# Side-chain choices in a minibinder for a fascin domain-containing protein

The target is a fascin domain-containing protein from Nostocales, possibly a single domain of it: MVFALGVFFTVGVNNAKAISLQGDNGQYLSRIRRGGIDAIEVAKPNLDPPFTSFDLVKLPDGKVALKADNGQYLSRIRRGGIDSIEAAKPQLDPPFTSFNLVKLPNWKVAFKADNGLYLSRIRRGAIDPVEAAKTDIDVFSQFTLDF

The starting design is a 72-residue minibinder: MAEVKKALEAMNTRALIASYRALHKANNEFNASVRRNPGAGREQKRRDRETLDTFAQVFDIFVDEAVERSGQ

Backbone model:
Amino acid sequence: MVFALGVFFTVGVNNAKAISLQGDNGQYLSRIRRGGIDAIEVAKPNLDPPFTSFDLVKLPDGKVALKADNGQYLSRIRRGGIDSIEAAKPQLDPPFTSFNLVKLPNWKVAFKADNGLYLSRIRRGAIDPVEAAKTDIDVFSQFTLDF
Amino acid sequence: MAEVKKALEAMNTRALIASYRALHKANNEFNASVRRNPGAGREQKRRDRETLDTFAQVFDIFVDEAVERSGQ
Repeated sequence: MVFALGVFFTVGVNNAKAISLQGDNGQYLSRIRRGGIDAIEVAKPNLDPPFTSFDLVKLPDGKVALKADNGQYLSRIRRGGIDSIEAAKPQLDPPFTSFNLVKLPNWKVAFKADNGLYLSRIRRGAIDPVEAAKTDIDVFSQFTLDF
Repeated sequence: MAEVKKALEAMNTRALIASYRALHKANNEFNASVRRNPGAGREQKRRDRETLDTFAQVFDIFVDEAVERSGQ
């Protein structure tokens, strides 16, 4: 019993492709389920696996996809004039699930969506959704990547 | 930088992650030391910028390797 538990724990720690992403305000990107939608928000002051864990996926064209804990790919979804990022696609659906990963100084990255805009923390009321919203990289569109 | 890339490619994934975290911490500590010395002379600022550029190049190589492994 104890030996089997130790083996299970060790296997669970060795997921080398899982990443976390931390926004400009020190909070982590997380899948947050709201009204049947799995939004990506800059929402967690501490890592909260599995919701703050994303699988980084290399694509043939040199871009990347991100897969959330619910098994769904992050996708640009246009809702009411807003380009939200949601964990919404059970399969890759290019170009909406494809992001250009840009490496930046200071151990940060940015992601450029298919509409040519950078993913950014956007404050809306009391929540901070991630949206494909910035024409240029700014402090809100820079994320610390960790493994 | 070709030698750094070759070394990273030879690391197992656990070693790669540990090296990434160590270098990230070192980069953060170096940036903090630069911020604590705003009165540094021109030559020190030049050397500091070169060091930060090296950290950025290493970061770029690390991320490329991590992305490459995610496709396997």

The site consists mostly of target strands, with some adjoining loops. The binder's second helix runs past target Ala16, Phe147 and Trp107. Its third helix also meets target Trp107 and extends across target Val109, Lys103 and Lys58.

All structures and binding effects here are computed, and none has been tested by experiment. Each mutant is compared with its parent, the best design up to that point. Residues belong to the binder unless marked as the target's.

## The third helix and its neighbor

Problem: What does Ala66Leu + Ser70Ala do near the end of the third helix?

Solution: Predicted affinity increases greatly, and this mutant becomes the parent. Leu66 keeps the contact with target Phe147, offering the ring more nonpolar surface. Ala70 gives up serine's hydrogen bonds to the backbone of target Leu56 and Lys58 and rests against target Lys17 and Leu56. Elsewhere, Arg21 gains a salt bridge to target Asp146. Better hydrophobic packing is a plausible cause, but neither substitution can be credited alone.

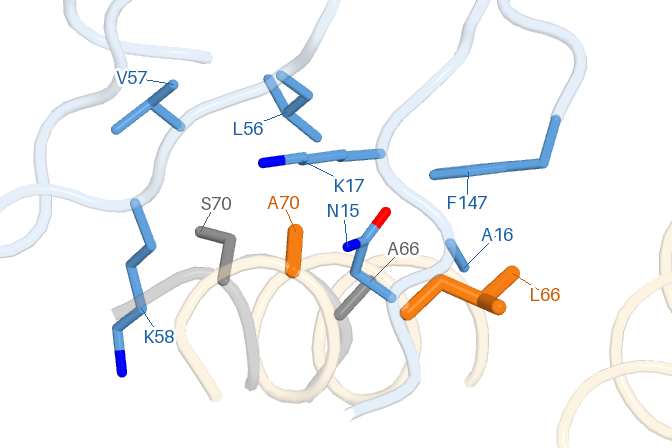
Ala66Leu + Ser70Ala near target Lys17, Leu56, Lys58 and Phe147, with old side chains gray, new ones orange and target residues blue. These views use one predicted model apiece and draw its polar contacts as dashes; the text follows the consensus of the predictions, so the two can differ.

Problem: How does Phe59Trp, in the middle of the third helix, compare with the parent?

Solution: It is predicted to bind more weakly, so Phe59 stays. Phenylalanine nestles among target Lys103, Leu104, Trp107, Lys108 and Val109. Tryptophan keeps these partners except target Leu104, while nearby Phe55 loses its packing and backbone hydrogen bond with target Trp107. The larger ring may unsettle the local fit.

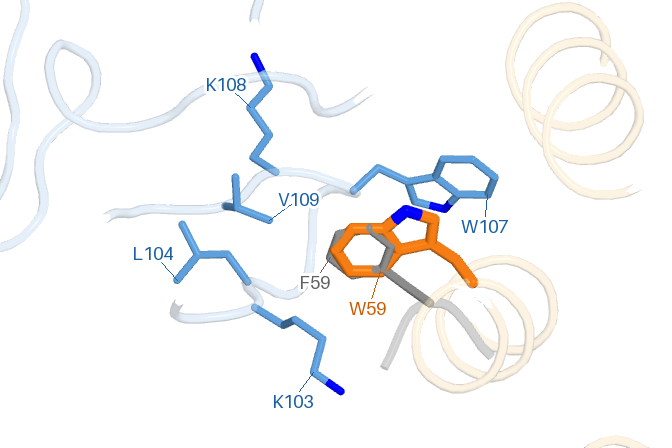
Phe59Trp with target Lys103, Leu104, Trp107, Lys108 and Val109.

Problem: What happens with Phe59Leu at the same position?

Solution: Predicted affinity is much lower, and the parent is retained. Leucine still meets target Lys103 and Trp107 but falls short of target Leu104, Lys108 and Val109. Hydrophobic character alone apparently cannot replace the reach and flat face of the phenyl ring.

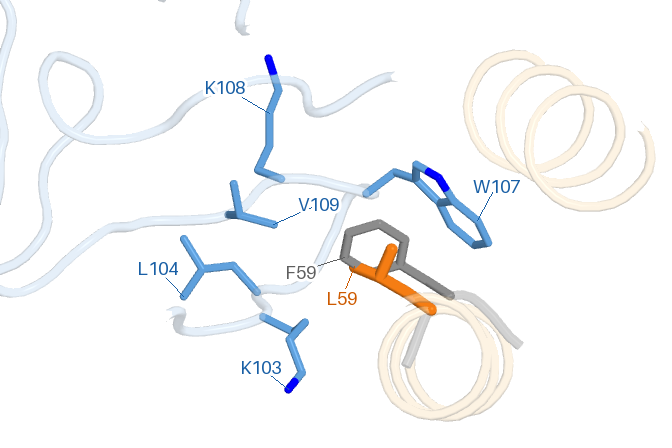
Phe59Leu beside target Lys103, Leu104, Trp107, Lys108 and Val109.

Problem: How does Asn27Glu, on the second helix, affect the design?

Solution: Predicted affinity is about the same, and the substitution is not kept. Both side chains lie against target Trp107, suggesting that this position tolerates a negative charge. Tyr20 gains a hydrogen bond to that tryptophan, while Phe55 loses contact with it and Arg21 loses its salt bridge.

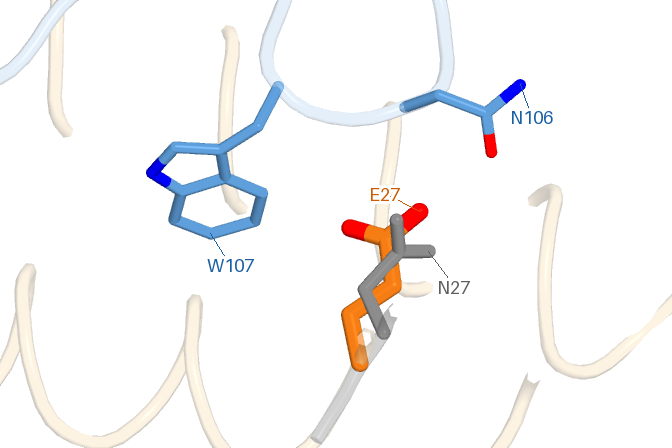
Asn27Glu next to target Asn106 and Trp107.

## The edge near target Lys58 and Ala16

Problem: What follows from Glu68Asp + Arg69Asp, near the binder's C-terminus?

Solution: The calculation strongly disfavors the pair, and it is dropped. Asp68 preserves the salt bridge to target Lys58 but lacks glutamate's packing against it. Arg69 only grazes target Asn14, and Asp69 has no stable partner on the target. Farther away, Ala56 separates from target Pro105. The shorter side chains or the added negative charge could be responsible, and this mutant cannot distinguish them.

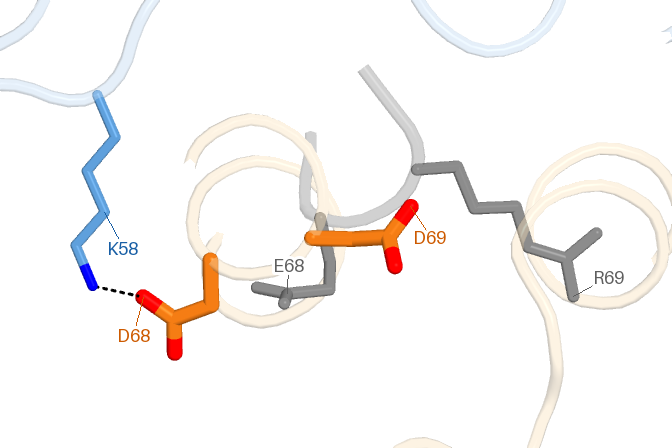
Glu68Asp + Arg69Asp with target Lys58.

Problem: How does Ile17Tyr fare on the second helix?

Solution: Predicted affinity decreases, so Ile17 remains. Isoleucine contacts target Phe147. Tyrosine does too, and it also leans on target Ala16 and hydrogen-bonds to its backbone. Although Phe59 loses touch with target Leu104, the contacts do not clearly explain the decrease.

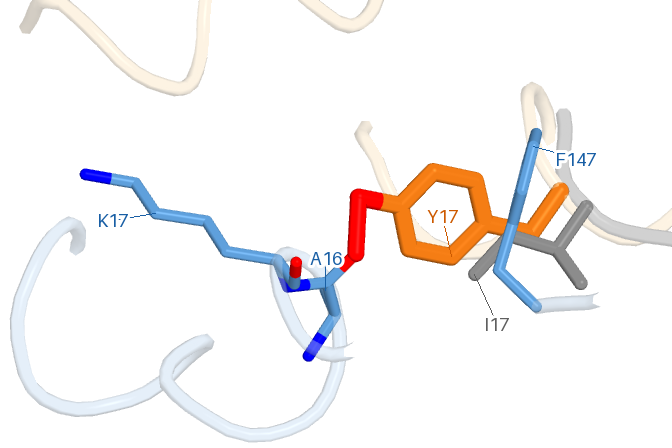
Ile17Tyr near target Ala16, Lys17 and Phe147.

## Around target Trp107 and the adjacent strands

Problem: What is the effect of Phe59Pro?

Solution: This mutant is predicted to bind far more weakly and is set aside. Of phenylalanine's partners, proline retains only target Trp107, and Tyr20 loses its hydrogen bond to the backbone of target Leu145. Proline lacks the amide hydrogen that a helix uses, so distortion may compound the loss of the ring.

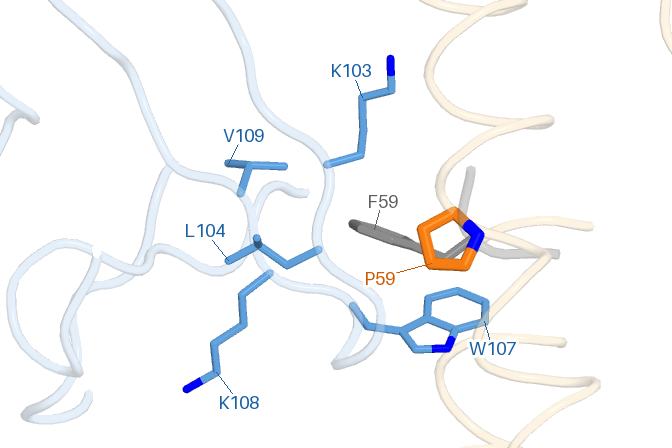
Phe59Pro with target Lys103, Leu104, Trp107, Lys108 and Val109.

Problem: How does Asn27Tyr change the prediction?

Solution: The mutant is predicted to bind more tightly and becomes the parent. Asparagine touches only target Trp107, whereas tyrosine also reaches target Asn106 in the adjoining loop. The broad ring probably covers this surface better, even though Phe55 no longer packs against the tryptophan. That reading fits Asn27Glu, which neither extends the contact nor changes the outcome.

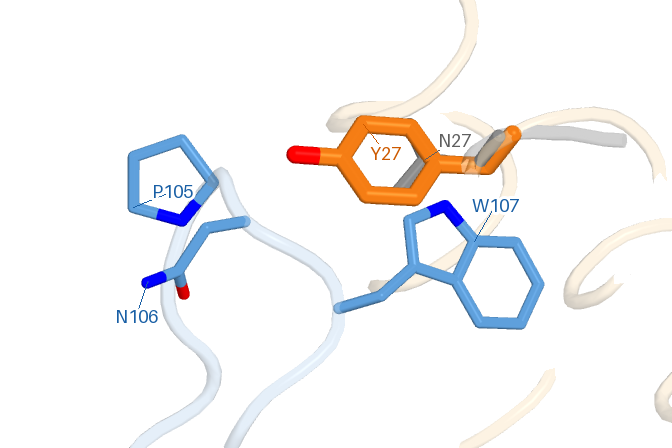
Asn27Tyr beside target Pro105, Asn106 and Trp107.

Problem: With Tyr27 in place, what does Val67Gln do on the third helix?

Solution: Predicted affinity is lower, and Val67 is kept. Valine sits against target Leu56 and Lys58, while glutamine only skims them and their neighbors. A compact nonpolar group seems to suit the leucine and the lysine's hydrocarbon stem better than a flexible amide does.

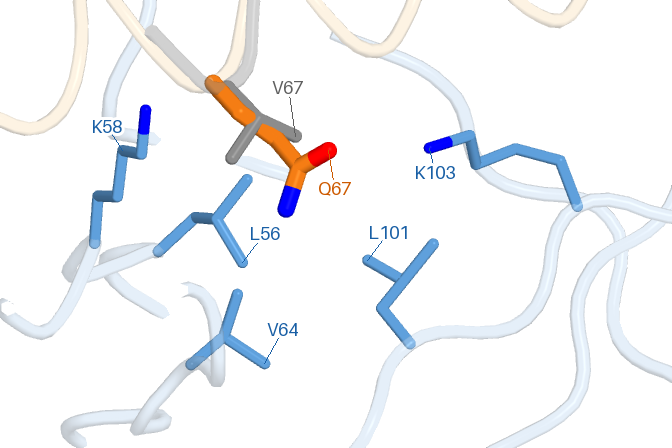
Val67Gln among target Leu56, Lys58, Val64, Leu101 and Lys103.

Problem: How does Phe59Leu + Arg69Lys compare with the parent?

Solution: Predicted affinity decreases sharply, and neither substitution carries forward. Leu59 again misses target Leu104, Lys108 and Val109. Position 69 merely trades a glancing contact with target Ala16 for one with target Lys17. Since Phe59Leu alone is strongly disfavored in the earlier parent, it is probably the main cause.

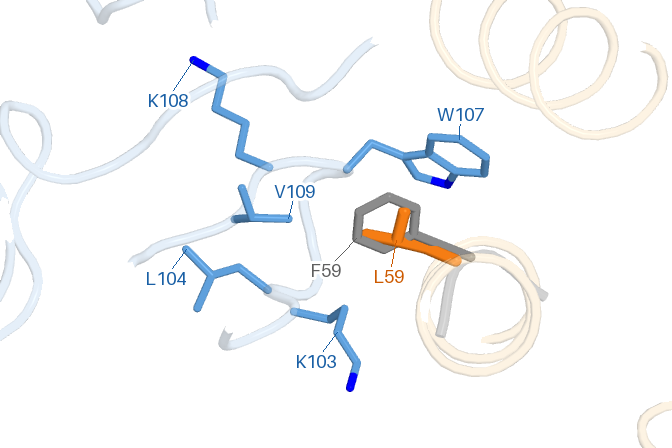
The Phe59Leu substitution with target Lys103, Leu104, Trp107, Lys108 and Val109.

Problem: What happens with Leu23Thr, on the second helix?

Solution: The calculation favors it, making it the new parent. Threonine contacts target Trp107 as leucine does, but now Phe62 also reaches that tryptophan and Val63 meets target Leu145. The smaller side chain may leave room for the third helix to settle against the target.

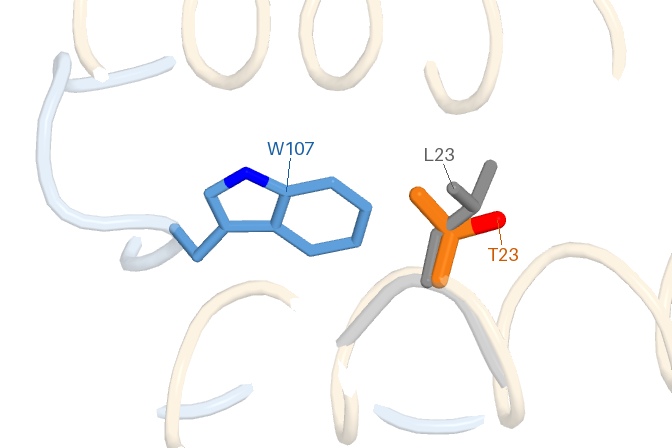
Leu23Thr against target Trp107.

Problem: How does Phe59Trp fare in a parent carrying Thr23 and Tyr27?

Solution: It is predicted to bind much more weakly, and Phe59 stays. Tryptophan holds on to target Trp107, Lys108 and Val109 but loses target Lys103. The contacts that Phe62 and Val63 gain with Thr23 also vanish, suggesting that this arrangement has little room for a bigger ring.

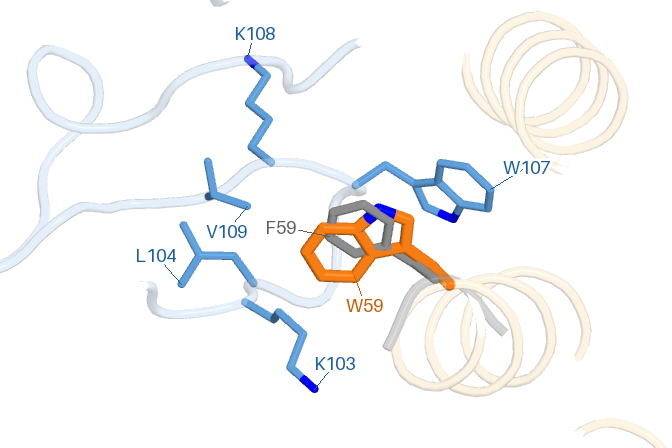
Phe59Trp near target Lys103, Trp107, Lys108 and Val109, with the old binder overlaid on the new pose.

## The face toward target Leu145 and Phe147

Problem: What does Tyr20Asn do on the second helix?

Solution: Predicted affinity decreases, so Tyr20 is retained. Tyrosine spans target Trp107 and Phe147 and hydrogen-bonds to the backbone of target Leu145. Asparagine keeps only the tryptophan contact. Although it can form hydrogen bonds, it appears too short to bridge this surface.

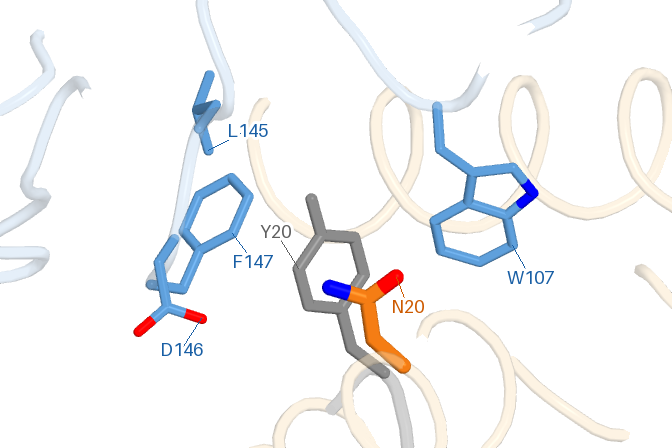
Tyr20Asn with target Trp107, Leu145, Asp146 and Phe147.

Problem: What is the effect of Ile17Lys + Arg21Lys?

Solution: Predicted affinity is essentially unchanged, and the parent stands. The binder's Lys17 takes over isoleucine's contact with target Phe147, presumably through its methylene groups. Lys21 keeps arginine's hydrogen bond to the backbone of that residue but loses the salt bridge to target Asp146. As with Asn27Glu, the bridge seems dispensable, though offsetting effects are possible.

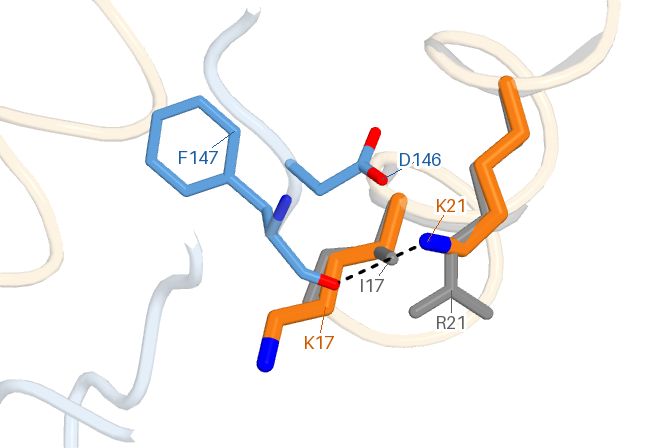
Ile17Lys + Arg21Lys beside target Asp146 and Phe147.

## The surface from target Lys103 to Trp107

Problem: How does His24Leu + Asp64Trp, spanning both interface helices, affect the design?

Solution: The calculation disfavors it, and it is not adopted. Leu24 lies against target Trp107 just as histidine does. Trp64 gives up aspartate's salt bridge to target Lys103 and finds no lasting contact in return. The missing charge pair is a plausible cause, but a cost from His24Leu cannot be excluded.

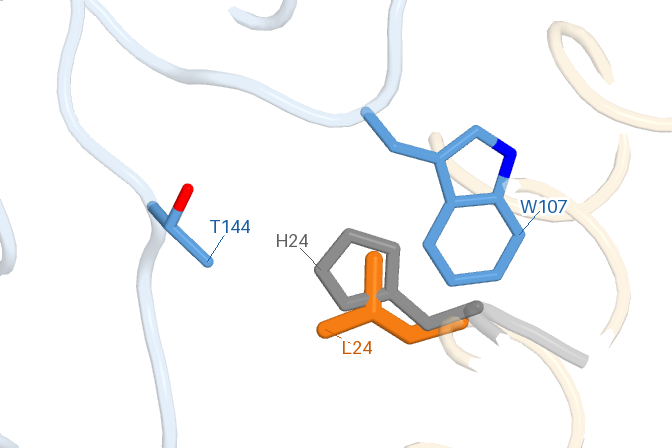
The His24Leu substitution near target Trp107 and Thr144.

Problem: What follows from Asp60Tyr + Val63Tyr on the third helix?

Solution: Predicted affinity is far lower, and the pair is discarded. Tyr60 replaces the salt bridge to target Lys103 with packing along target Lys103, Leu104 and Pro105. Tyr63 stays on that lysine but exchanges target Leu145 for target Leu101. The binder shifts, parting Phe59 from target Val109 and Phe62 from target Trp107. Together the rings may be too bulky for the parent's pose.

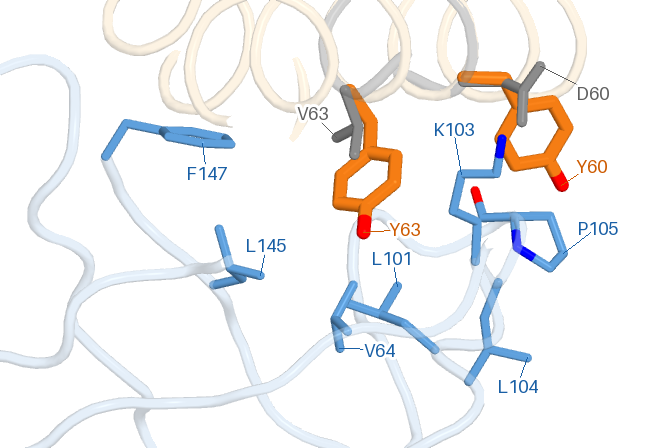
Asp60Tyr + Val63Tyr near target Leu101, Lys103, Leu104, Pro105 and Leu145, with the old binder overlaid on the new pose.

Problem: How does Asp60Glu compare with the parent?

Solution: The calculation finds little difference, so Asp60 remains. Aspartate packs against target Lys103 and forms a salt bridge with it, whereas the longer glutamate only brushes it. This particular bridge therefore seems unnecessary, at least while a negative charge stays nearby.

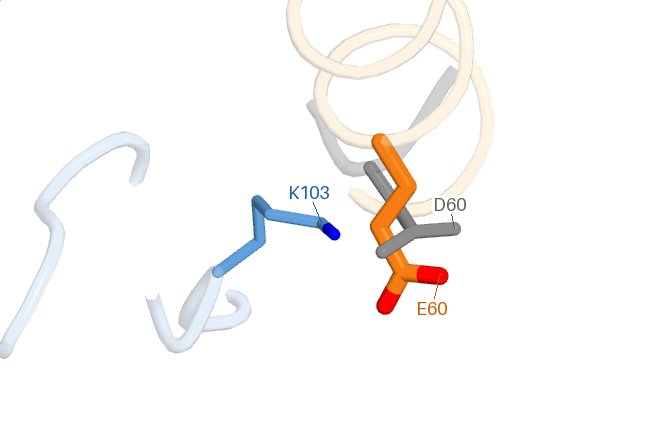
Asp60Glu next to target Lys103.

Problem: What happens with Phe59Gln + Asp60Val?

Solution: The mutant is predicted to bind more weakly and is not kept. Gln59 still meets target Lys103 and Trp107, but it loses target Val109 and swaps packing against target Lys108 for a hydrogen bond to its backbone. Val60 touches target Lys103 without a salt bridge. Losing the phenyl ring probably matters, perhaps softened by the new hydrogen bond, though the substitutions are not tested separately.

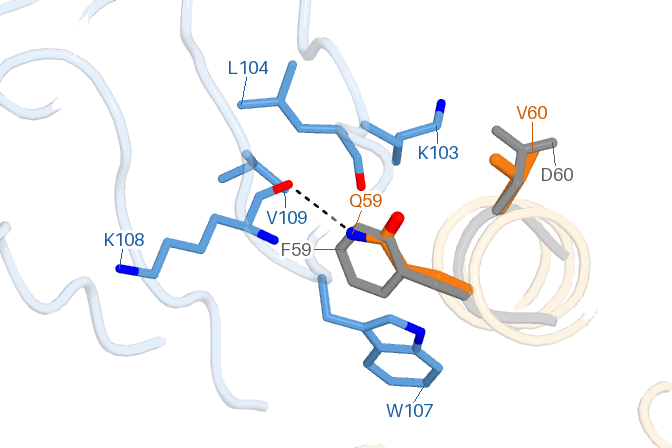
Phe59Gln + Asp60Val with target Lys103, Leu104, Trp107, Lys108 and Val109.

## The interface as a whole

The best design of the series carries Leu23Thr + Asn27Tyr + Ala66Leu + Ser70Ala. It is predicted to bind far more tightly than the starting design, and its interface is modeled with confidence.

Its sequence is: MAEVKKALEAMNTRALIASYRATHKAYNEFNASVRRNPGAGREQKRRDRETLDTFAQVFDIFVDELVERAGQ

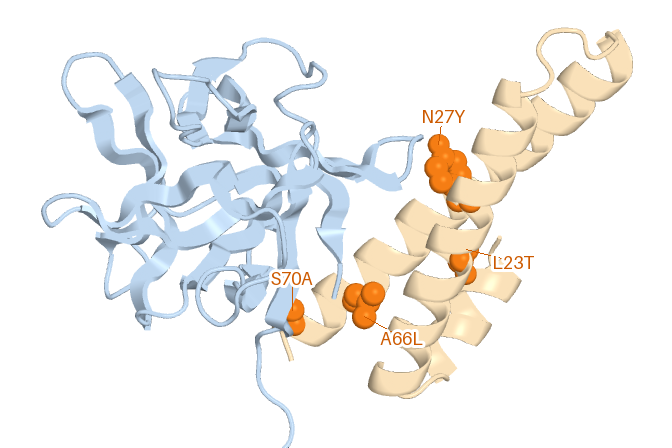
The whole final complex, with the target pale blue, the binder pale orange and side chains that differ from the start as orange spheres.

The predictions favor a binder that surrounds target Trp107 with carefully sized side chains. Phenylalanine is preferred at position 59, where every mutant with a replacement is disfavored. Tyrosine suits position 20, linking target Trp107 to target Leu145 and Phe147, and position 27, reaching target Asn106. At position 23, the smaller threonine is favored over leucine.

Toward the end of the third helix, the calculation prefers nonpolar side chains: Leu66 and Ala70 as a pair, and Val67 against target Leu56 and Lys58. The favored design also keeps acidic residues at positions 60 and 64, facing target Lys103, and at 68, facing target Lys58, although the worth of each salt bridge is uncertain.

The predictions argue against enlarging or shrinking Phe59 or replacing it with proline, shortening Tyr20, and placing tyrosine at 17 or glutamine at 67. They also disfavor paired tyrosines at 60 and 63, paired aspartates at 68 and 69, and leucine at 24 combined with tryptophan at 64. Overall, they favor side chains that fit their own patch of the target while leaving the packing around target Trp107 largely intact.